# A nanobody interface on a helix-turn-helix domain, mutant by mutant

The target is the helix-turn-helix type 11 domain-containing protein from *Hominifimenecus microfluidus*, and the binder is a nanobody. Every structure here is a computed model, and each verdict on binding is read from how the modeled interface scores, not from a laboratory measurement. Residues are numbered sequentially along each chain as shown, not by an antibody numbering scheme.

Target sequence: MIDKDILKHIPYGRKNAKSRFAIAAEIGITERAFRSAIERLNKSGEILVIADQKAGGYFIPKLPEDRAYKEAYLRQGWSRVKEESKKLRAMAPERYAKKSKEVPGQLTLDLEGGANG

Starting binder, the first reference: QVQLQESGGGLVQAGGSLRLSCKASGITLSKYMNTWYRQAPGKERELVALIHTLGVIHTVDSVKGRFTISRDNVQNTVYLEMNNLKPEDTAVYYCNAENVLVLLEYWGQGTQVTVSS

Predicted structure:
């Protein structure tokens, strides 16, 4: 089944949101396959599918009533990216404390390691 | 100056057929989700059928099998073919074009459909 065939089963509007289990059952795929398909669709730049547990699951937003939910969904997504970035940078300071050729970040002895280009 | 112009409404006997057209200028309809809504007097506006930018169609159960949405990208026009019309289909029908990714929506002025028994 092609990803856009899955769109036939995703309701339009937050008030009609449907759980991933119900949608996956209608299609006859696993919920993991469903989530993977939604991820690919959302990366395509052609559609936005929102997952909102408070709404009861998945929906394609409709304007104007769902404008705020699109904005909230994106804001939450970027917040998670920011937190994950902070975690990864903290776990590898040697990788992210880079440089210019004479960046101090250590003792004065980053010396003769010498940046020869 | 974006315009959506509906046409094709009118008075028809129950069991009859009409084809509504919505011609767009100022936008390319295939870059928008195109939706037909209808509103009967004293009732809320309701979605009837839509066609997504990816070509996926959704039609509400009350008109499924009787109404067909289609889009002609060359003519920049979306259609609603209405067959086996019933008095409860009497309403003003509105064409809508929206793109949630850029938060734009446009509406036509509406066309009256009246189905007599």
């Amino acid at each position: 089944m092609i990803d856009k065939d899955i769109l036939k089963h995703i309701p339009y509007g937050r008030k009609n949101a449907k759980s991933r289990f119900a949608i996956a059952a209608e299609i006859g795929i696993t919920e993991r396959a469903f989530r993977s398909a939604i991820e690919r669709l959302n990366k395509s730049g052609e559609i936005l599918v929102i997952a909102d547990q408070k709404a009861g699951g998945y929906f394609i937003p409709k304007l104007p009533e769902d404008r705020a939910y699109k904005e909230a969904y994106l804001r939450q997504g970027w917040s998670r990216v920011k937190e994950e970035s902070k975690k990864l940078r903290a776990m590898a300071p040697e990788r992210y404390a880079k440089k210019s050729k004479e960046v101090p970040g250590q003792l004065t002895l980053d010396l003769e390691g010498g940046a020869n280009g | 100056q974006v315009q959506l112009q509906e046409s094709g409404g009118g008075l028809v006997q129950a069991g009859g057929s009409l084809r509504l057209s919505c011609k767009a200028s100022g936008i390319t309809l295939s870059k928008y989700m195109n939706t037909w809504y209808r509103q009967a007097p004293g009732k809320e506006r309701e979605l009837v059928a839509l066609i997504h930018t990816l070509g996926v169609i959704h039609t509400v159960d009350s008109v499924k099998g009787r109404f067909t949405i289609s889009r002609d990208n060359v003519q920049n026009t979306v259609y609603l073919e209405m067959n086996n019309l019933k008095p409860e289909d009497t309403a003003v029908y509105y064409c809508n074009a929206e793109n949630v990714l850029v938060l734009l929506e446009y509406w036509g002025q509406g066309t009256q459909v009246t189905v007599s028994s």

## CDR1, CDR2 and CDR3 across the target surface

The first mutant carries M33I/V100S/L101F. In the reference, the binder's Met33 in CDR1 lies against the target's Tyr12. In CDR3, Val100 contacts the target's Pro61, Leu63 and Lys70, while Leu101 touches Glu46; both also form backbone hydrogen bonds to Lys70. Modeling suggests that, upon M33I/V100S/L101F, the binder loses affinity for the target, and the reference stays as it was. Phe101 now spans the target's Gly45, Glu46, Ile47 and Leu48, but Ile33 makes only slight contact with Lys62, and Ser100 moves to Ile47. The nonpolar contacts given up at 33 and 100 may outweigh the gain at 101, though the three mutations are not separated.

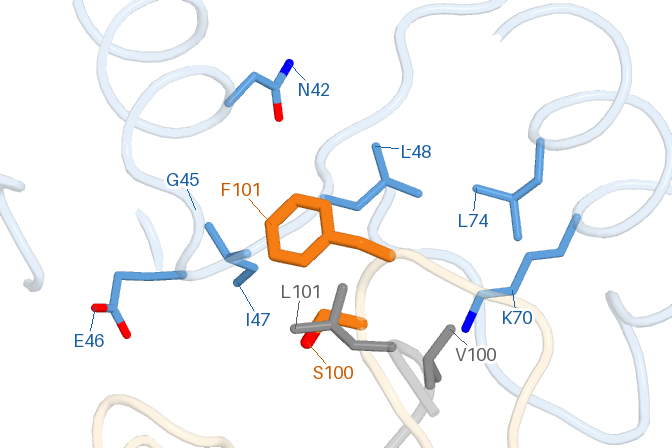
Close-up of L101F and V100S, with the old side chains in gray, the new ones in orange and target residues, including Glu46, Ile47, Leu48 and Lys70, in blue. Only one of the repeated predictions is pictured each time, with dashes for its possible hydrogen bonds; the discussion ignores those that don't recur across predictions.

The next mutant is H52N/L101A/L104I. The binder's His52, in CDR2, rests on the target's Ile47; Leu101 holds the Glu46 contact and backbone hydrogen bond to Lys70 described above; Leu104 only grazes Leu63. H52N/L101A/L104I, predicted call: much worse. The reference is kept. The model gives no reliable placement, so there are no new contacts to read. Alanine is much smaller than leucine and may cover too little of the target at 101, but the other two mutations could also contribute.

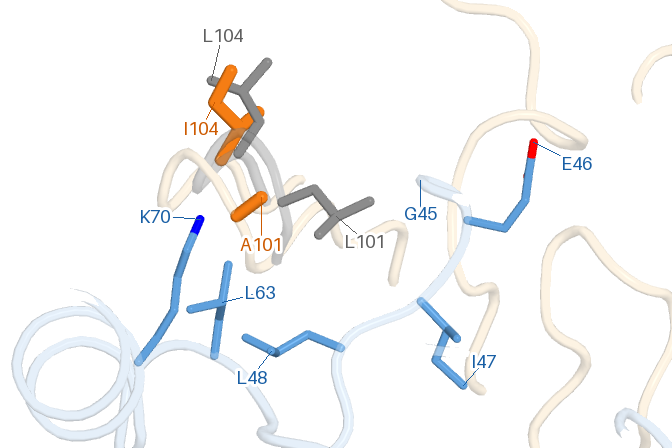
Close-up of L101A and L104I, laid onto the earlier design's pose, near target residues Glu46, Ile47, Leu63 and Lys70.

L54P/L103G/L104W follows. Leu54 in CDR2 contacts the target's Leu7 and Glu46, Leu103 in CDR3 lies along Arg67 and Lys70, and Leu104 is again the marginal neighbor of Leu63. For L54P/L103G/L104W, predicted binding to the target is far lower, and the mutant is dropped. Its interface is not modeled with confidence. Glycine has no side chain with which to replace leucine's contacts at 103, which is one plausible cause among three changes.

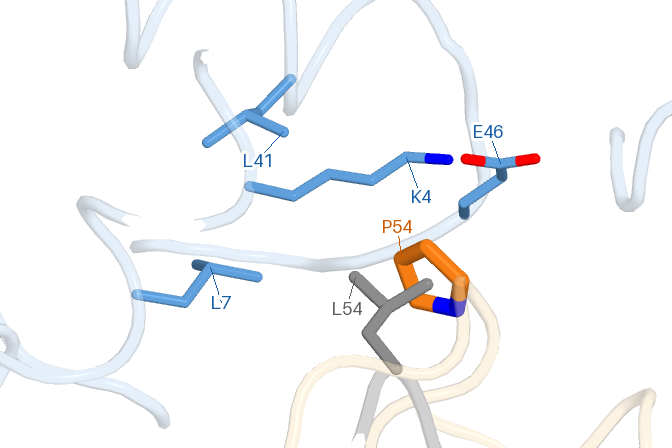
Close-up of L54P near target residues Lys4, Leu7, Leu41 and Glu46.

## Position 102 beside Lys70

V102T is a single mutation in CDR3, where the binder's Val102 makes only a glancing contact with the target's Lys70. Bearing the V102T substitution, the binder is predicted to bind the target more strongly, and this mutant becomes the reference. Thr102 now forms a backbone hydrogen bond to Lys70. Elsewhere, Thr35 and Leu47 settle against Lys62, and Tyr37 hydrogen-bonds to the backbone of Leu63, while Val100 gives up Pro61 and Leu63. Polar threonine may suit this lysine-rich spot better than valine, although the new bond comes from the backbone, so any side-chain effect on it is indirect.

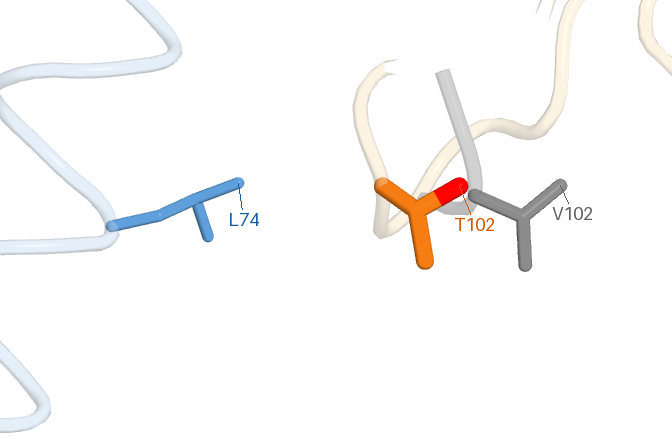
Close-up of V102T near the target's Leu74.

## Positions 52, 101 and 35

H52D changes CDR2 alone. In the new reference, the binder's His52 touches both Tyr12 and Ile47 of the target. Modeling suggests that, upon H52D, the binder loses much of its affinity for the target, so the reference is unchanged. No dependable pose emerges. A negative charge is a poor match for nonpolar Ile47, and the target's acidic Glu46 is its immediate neighbor in sequence, which may make matters worse.

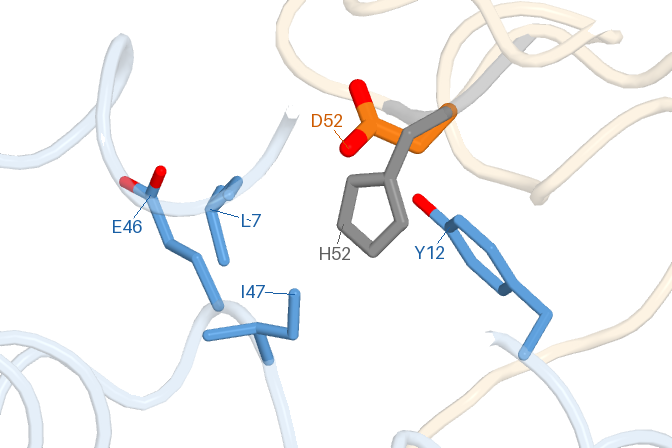
Close-up of H52D, laid onto the earlier design's pose, near target residues Leu7, Tyr12, Glu46 and Ile47.

L101K tests CDR3 by itself. The binder's Leu101 now sits against the target's Gly45 and Ile47. L101K, predicted call: much worse. The reference stands. The modeled complex is too uncertain to list replacement contacts. Lysine's charge is likely costly where leucine had been making a nonpolar contact with Ile47.

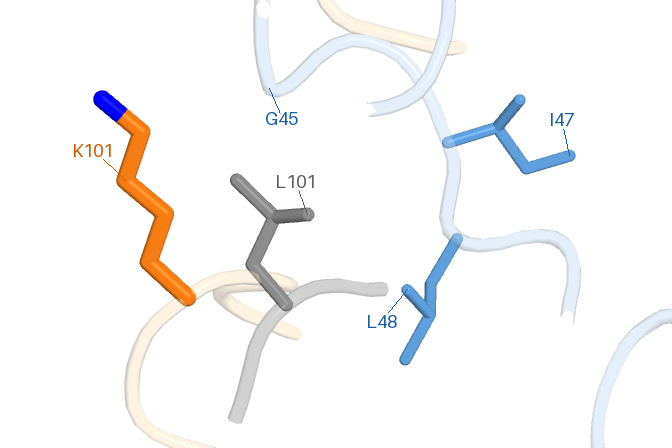
Close-up of L101K near target residues Gly45, Ile47 and Leu48.

T35Y alters CDR1 alone. The binder's Thr35 both hydrogen-bonds to the target's Lys62 and rests against it. For T35Y, predicted binding to the target is far lower, and the mutation is not kept. The model cannot place the interface reliably. Tyrosine can also hydrogen-bond, so its much larger size is the likelier problem.

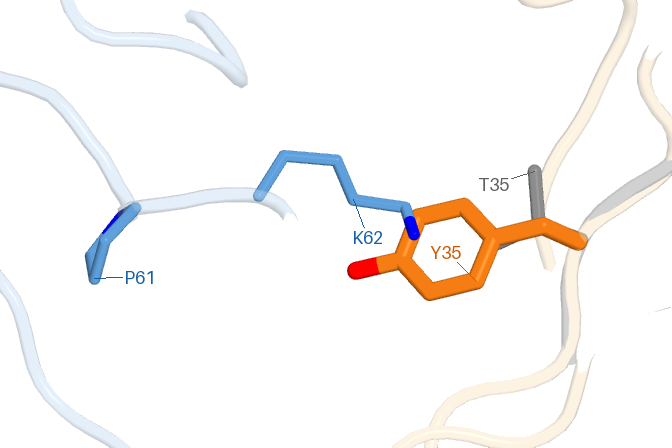
Close-up of T35Y, laid onto the earlier design's pose, near target residues Pro61 and Lys62.

## The acidic positions 98 and 105, with their neighbors

H52D/E98D/T102V combines CDR2 and CDR3 mutations. His52 still touches the target's Tyr12 and Ile47, and Thr102 supplies its backbone hydrogen bond to Lys70. The binder's Glu98 forms salt bridges with Lys62 and Lys70, hydrogen-bonds to the backbone of Leu63 and contacts that residue as well. Bearing the H52D/E98D/T102V substitutions, the binder is predicted to bind the target far less strongly, and the reference remains. No trustworthy contacts replace the old ones. H52D has the same large predicted penalty alone, so it may suffice here; the effects of the other two stay unresolved.

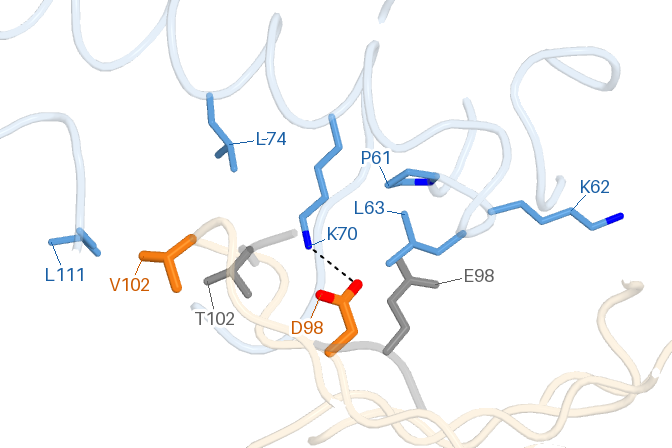
Close-up of E98D and T102V near target residues Lys62, Leu63, Lys70 and Leu111.

In T35R/N99I/E105F, the binder's Thr35 is the residue bonded to Lys62, Asn99 makes a backbone hydrogen bond to Lys70, and Glu105 contacts Leu63 and forms a salt bridge with the target's Arg67. Modeling suggests that, upon T35R/N99I/E105F, the binder loses much of its affinity for the target; the reference is retained. Its binding pose is unresolved. Arginine at 35 would bring a positive charge toward Lys62, a probable source of repulsion, but the trial does not isolate it.

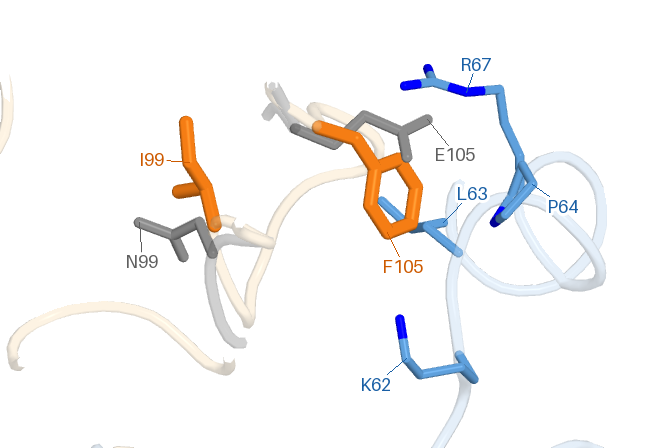
Close-up of E105F and N99I, laid onto the earlier design's pose, near target residues Lys62, Leu63, Pro64 and Arg67.

H52N/E98D/L101F changes three contact residues: His52 on the target's Tyr12 and Ile47, Glu98 with its salt bridges to Lys62 and Lys70, and Leu101 on Gly45 and Ile47. H52N/E98D/L101F, predicted call: much worse. None of it is carried forward, and the model offers no settled interface. Aspartate keeps the negative charge at 98 but is shorter than glutamate, so it may serve the two lysines less well. That remains a suspicion, since the mutations arrive together.

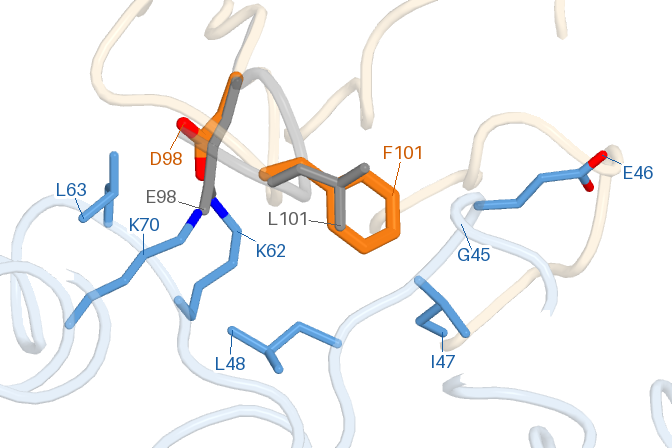
Close-up of L101F and E98D, laid onto the earlier design's pose, near target residues Glu46, Ile47, Lys62, Leu63 and Lys70.

L54I/N96S/E105D makes three modest changes. The binder's Leu54 contacts the target's Glu46, Asn96 has slight contact with Lys62, and Glu105 touches Leu63 and pairs with Arg67. For L54I/N96S/E105D, predicted binding to the target is far lower, and the reference holds. There is no reliable pose to compare, and the old contacts do not explain so large a drop from such similar residues.

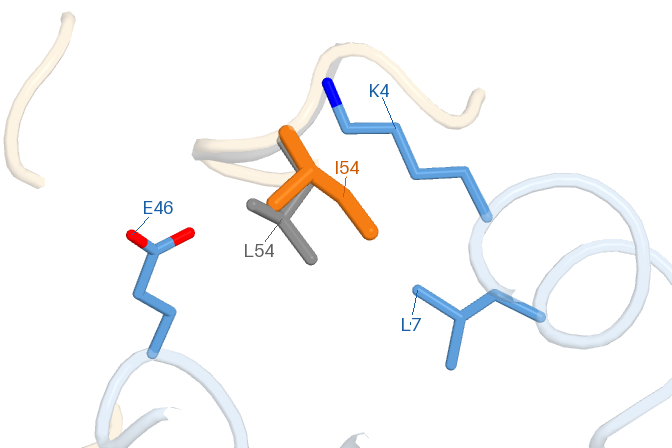
Close-up of L54I, laid onto the earlier design's pose, near target residues Lys4, Leu7 and Glu46.

E98Q/L101F/T102I stays within CDR3. It replaces Glu98, which pairs with the target's Lys62 and Lys70; Leu101, on Gly45 and Ile47; and Thr102, whose backbone bonds to Lys70. Bearing the E98Q/L101F/T102I substitutions, the binder is predicted to bind the target far less strongly, so the reference does not change. The new interface cannot be read with confidence. Glutamine is neutral and cannot form salt bridges with the two lysines, which probably contributes.

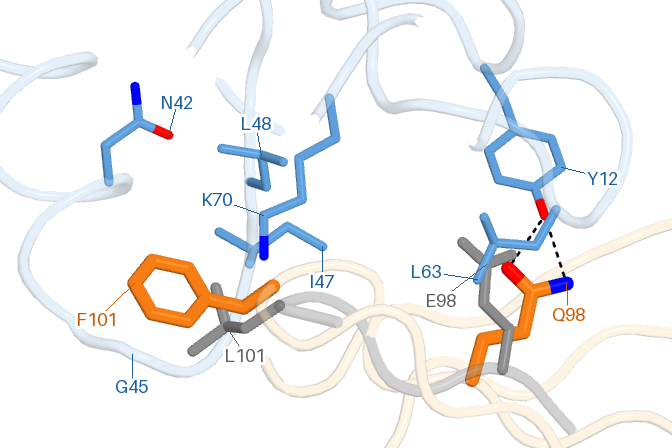
Close-up of L101F and E98Q near target residues Ile47, Leu48, Leu63 and Lys70.

## CDR2 and CDR3 around Tyr12 and Ile47

H52N/L101F/E105D regroups mutations already seen in other company. The binder's His52 contacts the target's Tyr12 and Ile47, Leu101 lies on Gly45 and Ile47, and Glu105 touches Leu63 and pairs with Arg67. Modeling suggests that, upon H52N/L101F/E105D, the binder gains affinity for the target, and this mutant becomes the reference. Asn52 hydrogen-bonds to Tyr12 and keeps Ile47, Phe101 adds Glu46 to its contacts, and Asp105 keeps Leu63 but not the Arg67 salt bridge. Thr35 loses its hydrogen bond to Lys62. The larger aromatic ring at 101 and the polar match at 52 may together offset these losses; their separate shares are unknown.

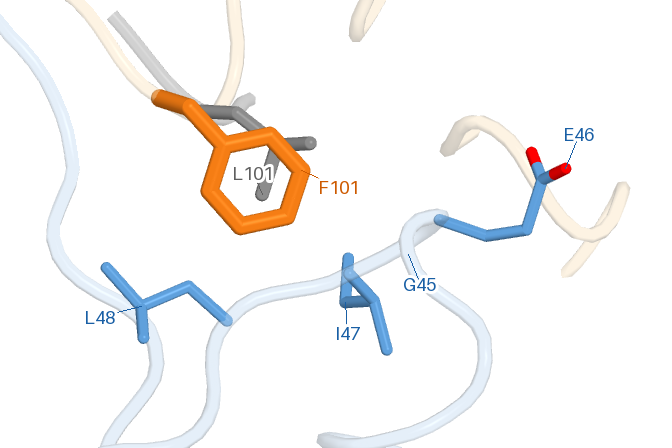
Close-up of L101F near target residues Gly45, Glu46, Ile47 and Leu48.

T53P/N99H/V100S comes next. In the binder, Thr53 hydrogen-bonds to the backbone of the target's Glu46, Asn99 makes a backbone hydrogen bond to Lys70, and Val100 does the same while touching Ile47 and Leu48. T53P/N99H/V100S, predicted call: no real difference. The reference is therefore kept. Pro53 still touches Glu46 but loses the hydrogen bond. His99 and Ser100 preserve the backbone bonds to Lys70, and Ser100 adds a side-chain hydrogen bond to the backbone of Leu48. Leu54 loses its backbone bond to Lys4. Gains and losses may roughly cancel.

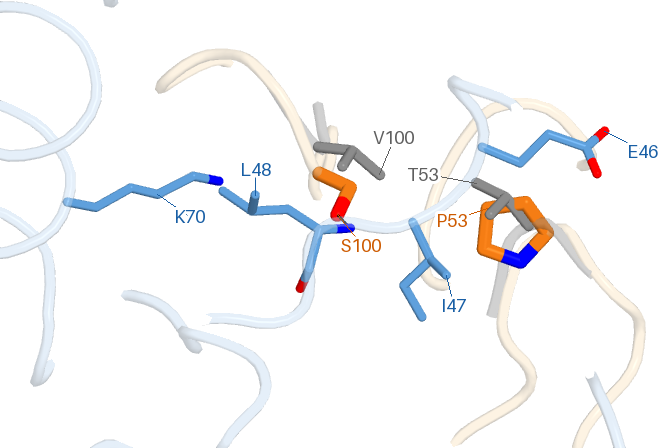
Close-up of V100S and T53P near target residues Glu46, Ile47, Leu48 and Lys70.

M33I/N99H/V100S keeps Thr53 and instead changes Met33, which contacts the target's Tyr12 and Ile60. Asn99 and Val100 have the same roles as before. For M33I/N99H/V100S, predicted binding to the target is higher, and this mutant is the new reference. Ile33 has only light contacts with Tyr12, Ile47, Ile60 and Lys62. His99 and Ser100 keep their backbone bonds to Lys70, Ser100 stays on Ile47, and Phe101 extends to Leu48. These contacts do not clearly explain the gain. Since the preceding mutant shares N99H/V100S, retaining Thr53, introducing Ile33, or both may matter.

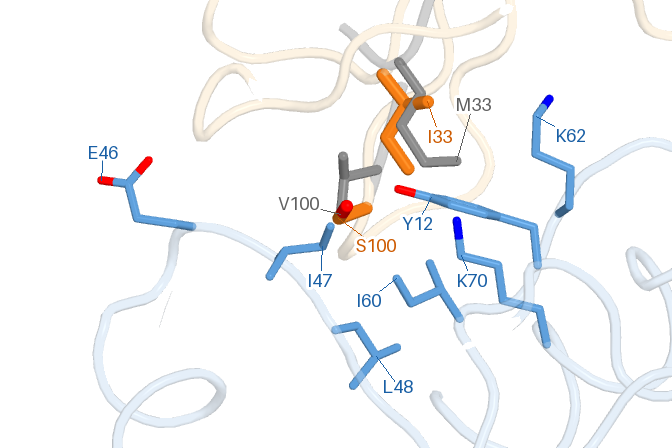
Close-up of V100S and M33I near target residues Tyr12, Ile47, Ile60, Lys62 and Lys70.

## The CDR3 stretch from 100 to 104

S100D/T102N/L103G alters three residues of the binder's loop. Ser100 sits on the target's Ile47, and both it and Thr102 form backbone hydrogen bonds to Lys70. Leu103 now reaches Arg67, Lys70, Glu71, Leu111 and Glu112. Bearing the S100D/T102N/L103G substitutions, the binder is predicted to bind the target far less strongly, and the reference is unaltered. The modeled pose is not dependable. Removing the whole side chain at 103 probably sacrifices much of that broad contact, though 100 and 102 also change.

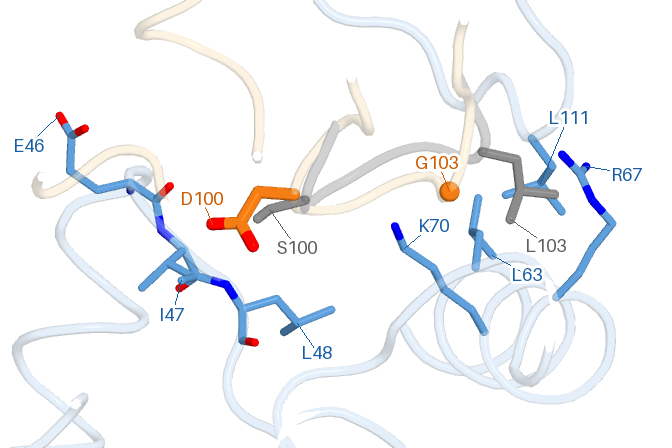
Close-up of S100D and L103G, laid onto the earlier design's pose, near target residues Ile47, Arg67, Lys70 and Leu111.

L104T is a single mutation at the loop's edge, where the binder's Leu104 lightly touches the target's Gly113 and Gly114. Modeling suggests that, upon L104T, the binder retains its affinity for the target, and the reference is not replaced. Thr104 gains a side-chain hydrogen bond to the backbone of Glu112. One polar contact at such a marginal position may simply add little.

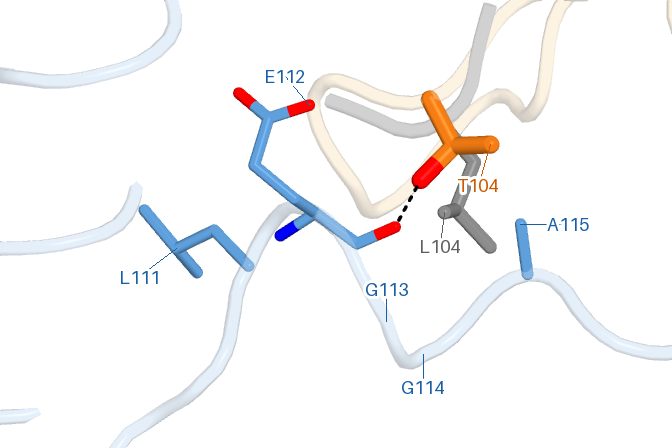
Close-up of L104T near target residues Leu111, Glu112, Gly113 and Gly114.

N52F/S100P/L104A affects both CDR2 and CDR3. The binder's Asn52 hydrogen-bonds to the target's Tyr12 and touches Ile47, Ser100 contacts Ile47 and bonds to Lys70 through its backbone, and Leu104 lies lightly on Gly113 and Gly114. N52F/S100P/L104A, predicted call: worse. The reference stays in place. The pose shifts: Phe52 covers Leu7, Tyr12 and Ile60 but loses the hydrogen bond and Ile47. Pro100 keeps its earlier contacts, and Ala104 has only light ones. Thr35 leaves Lys62, and Tyr37 loses its bond to the backbone of Leu63. The bulk of Phe52 may drive the shift, but this is not isolated.

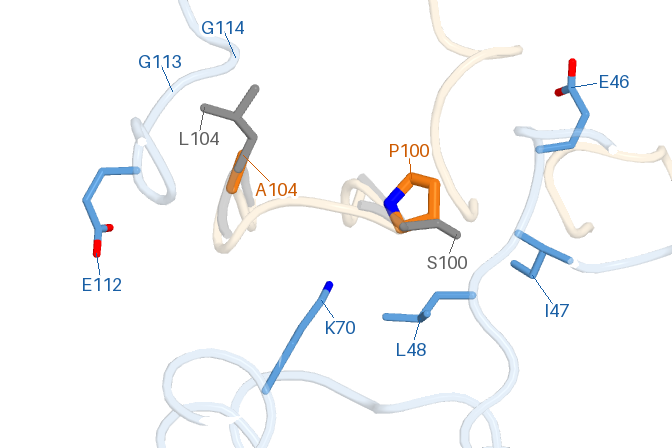
Close-up of S100P and L104A near target residues Ile47, Lys70, Glu112, Gly113 and Gly114.

L104V returns to position 104 alone, with the binder's Leu104 still lightly touching Gly113 and Gly114. For L104V, predicted binding to the target is steady, and the reference is kept. Val104 has no lasting contact with the target. Leucine's contact was slight to begin with, so its loss probably costs little.

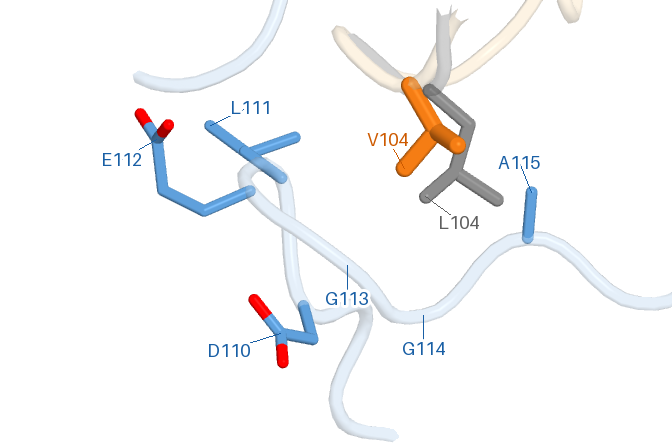
Close-up of L104V near target residues Leu111, Glu112, Gly113 and Gly114.

The best design overall is the M33I/N99H/V100S mutant, which also carries V102T and H52N/L101F/E105D from earlier rounds. It is predicted to bind far better than the starting binder.

Best binder sequence: QVQLQESGGGLVQAGGSLRLSCKASGITLSKYINTWYRQAPGKERELVALINTLGVIHTVDSVKGRFTISRDNVQNTVYLEMNNLKPEDTAVYYCNAEHSFTLLDYWGQGTQVTVSS

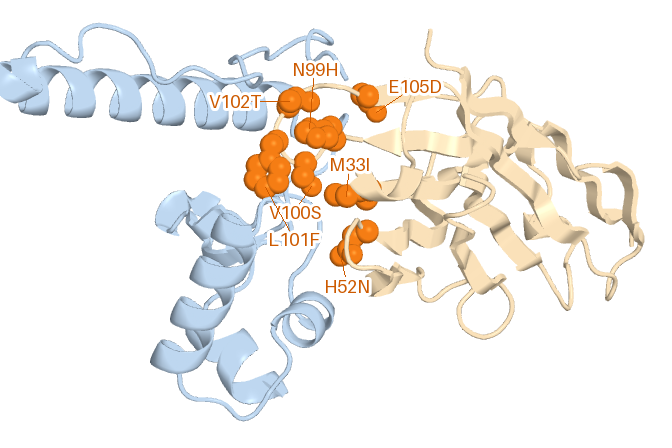
The whole final complex, with the target in pale blue, the binder in pale orange and the side chains that differ from the start shown as orange spheres.

## What this target wants from a binder

The predictions favor an acidic residue at binder position 98, facing the target's Lys62 and Lys70. Glutamate is the safest choice: mutants with aspartate or glutamine there fare far worse, though always alongside other changes. At 35, a small polar threonine suits Lys62; tyrosine alone is strongly disfavored, and arginine fails in company.

Around Tyr12 and Ile47, position 52 favors a compact, neutral polar residue. Asparagine is in the best design, aspartate is strongly disfavored, and phenylalanine is suspect. Position 101 calls for a nonpolar side chain, with phenylalanine offering broad contact across Gly45 to Leu48 when its partners are compatible. Lysine should be avoided there, and alanine is doubtful.

Leucine at 103 is worth keeping for its reach across Arg67, Lys70, Glu71, Leu111 and Glu112; both mutants with glycine fare far worse, although neither isolates it. Threonine at 102 is favored over valine by a direct comparison, and the loop's backbone bonds to Lys70 are worth preserving. Position 104 tolerates threonine or valine and offers little to gain.

Context matters too. H52N, L101F, E105D, M33I and V100S all appear in mutants predicted to be weaker and again in the best design, so a mutation that fails in one combination may still deserve a trial in another.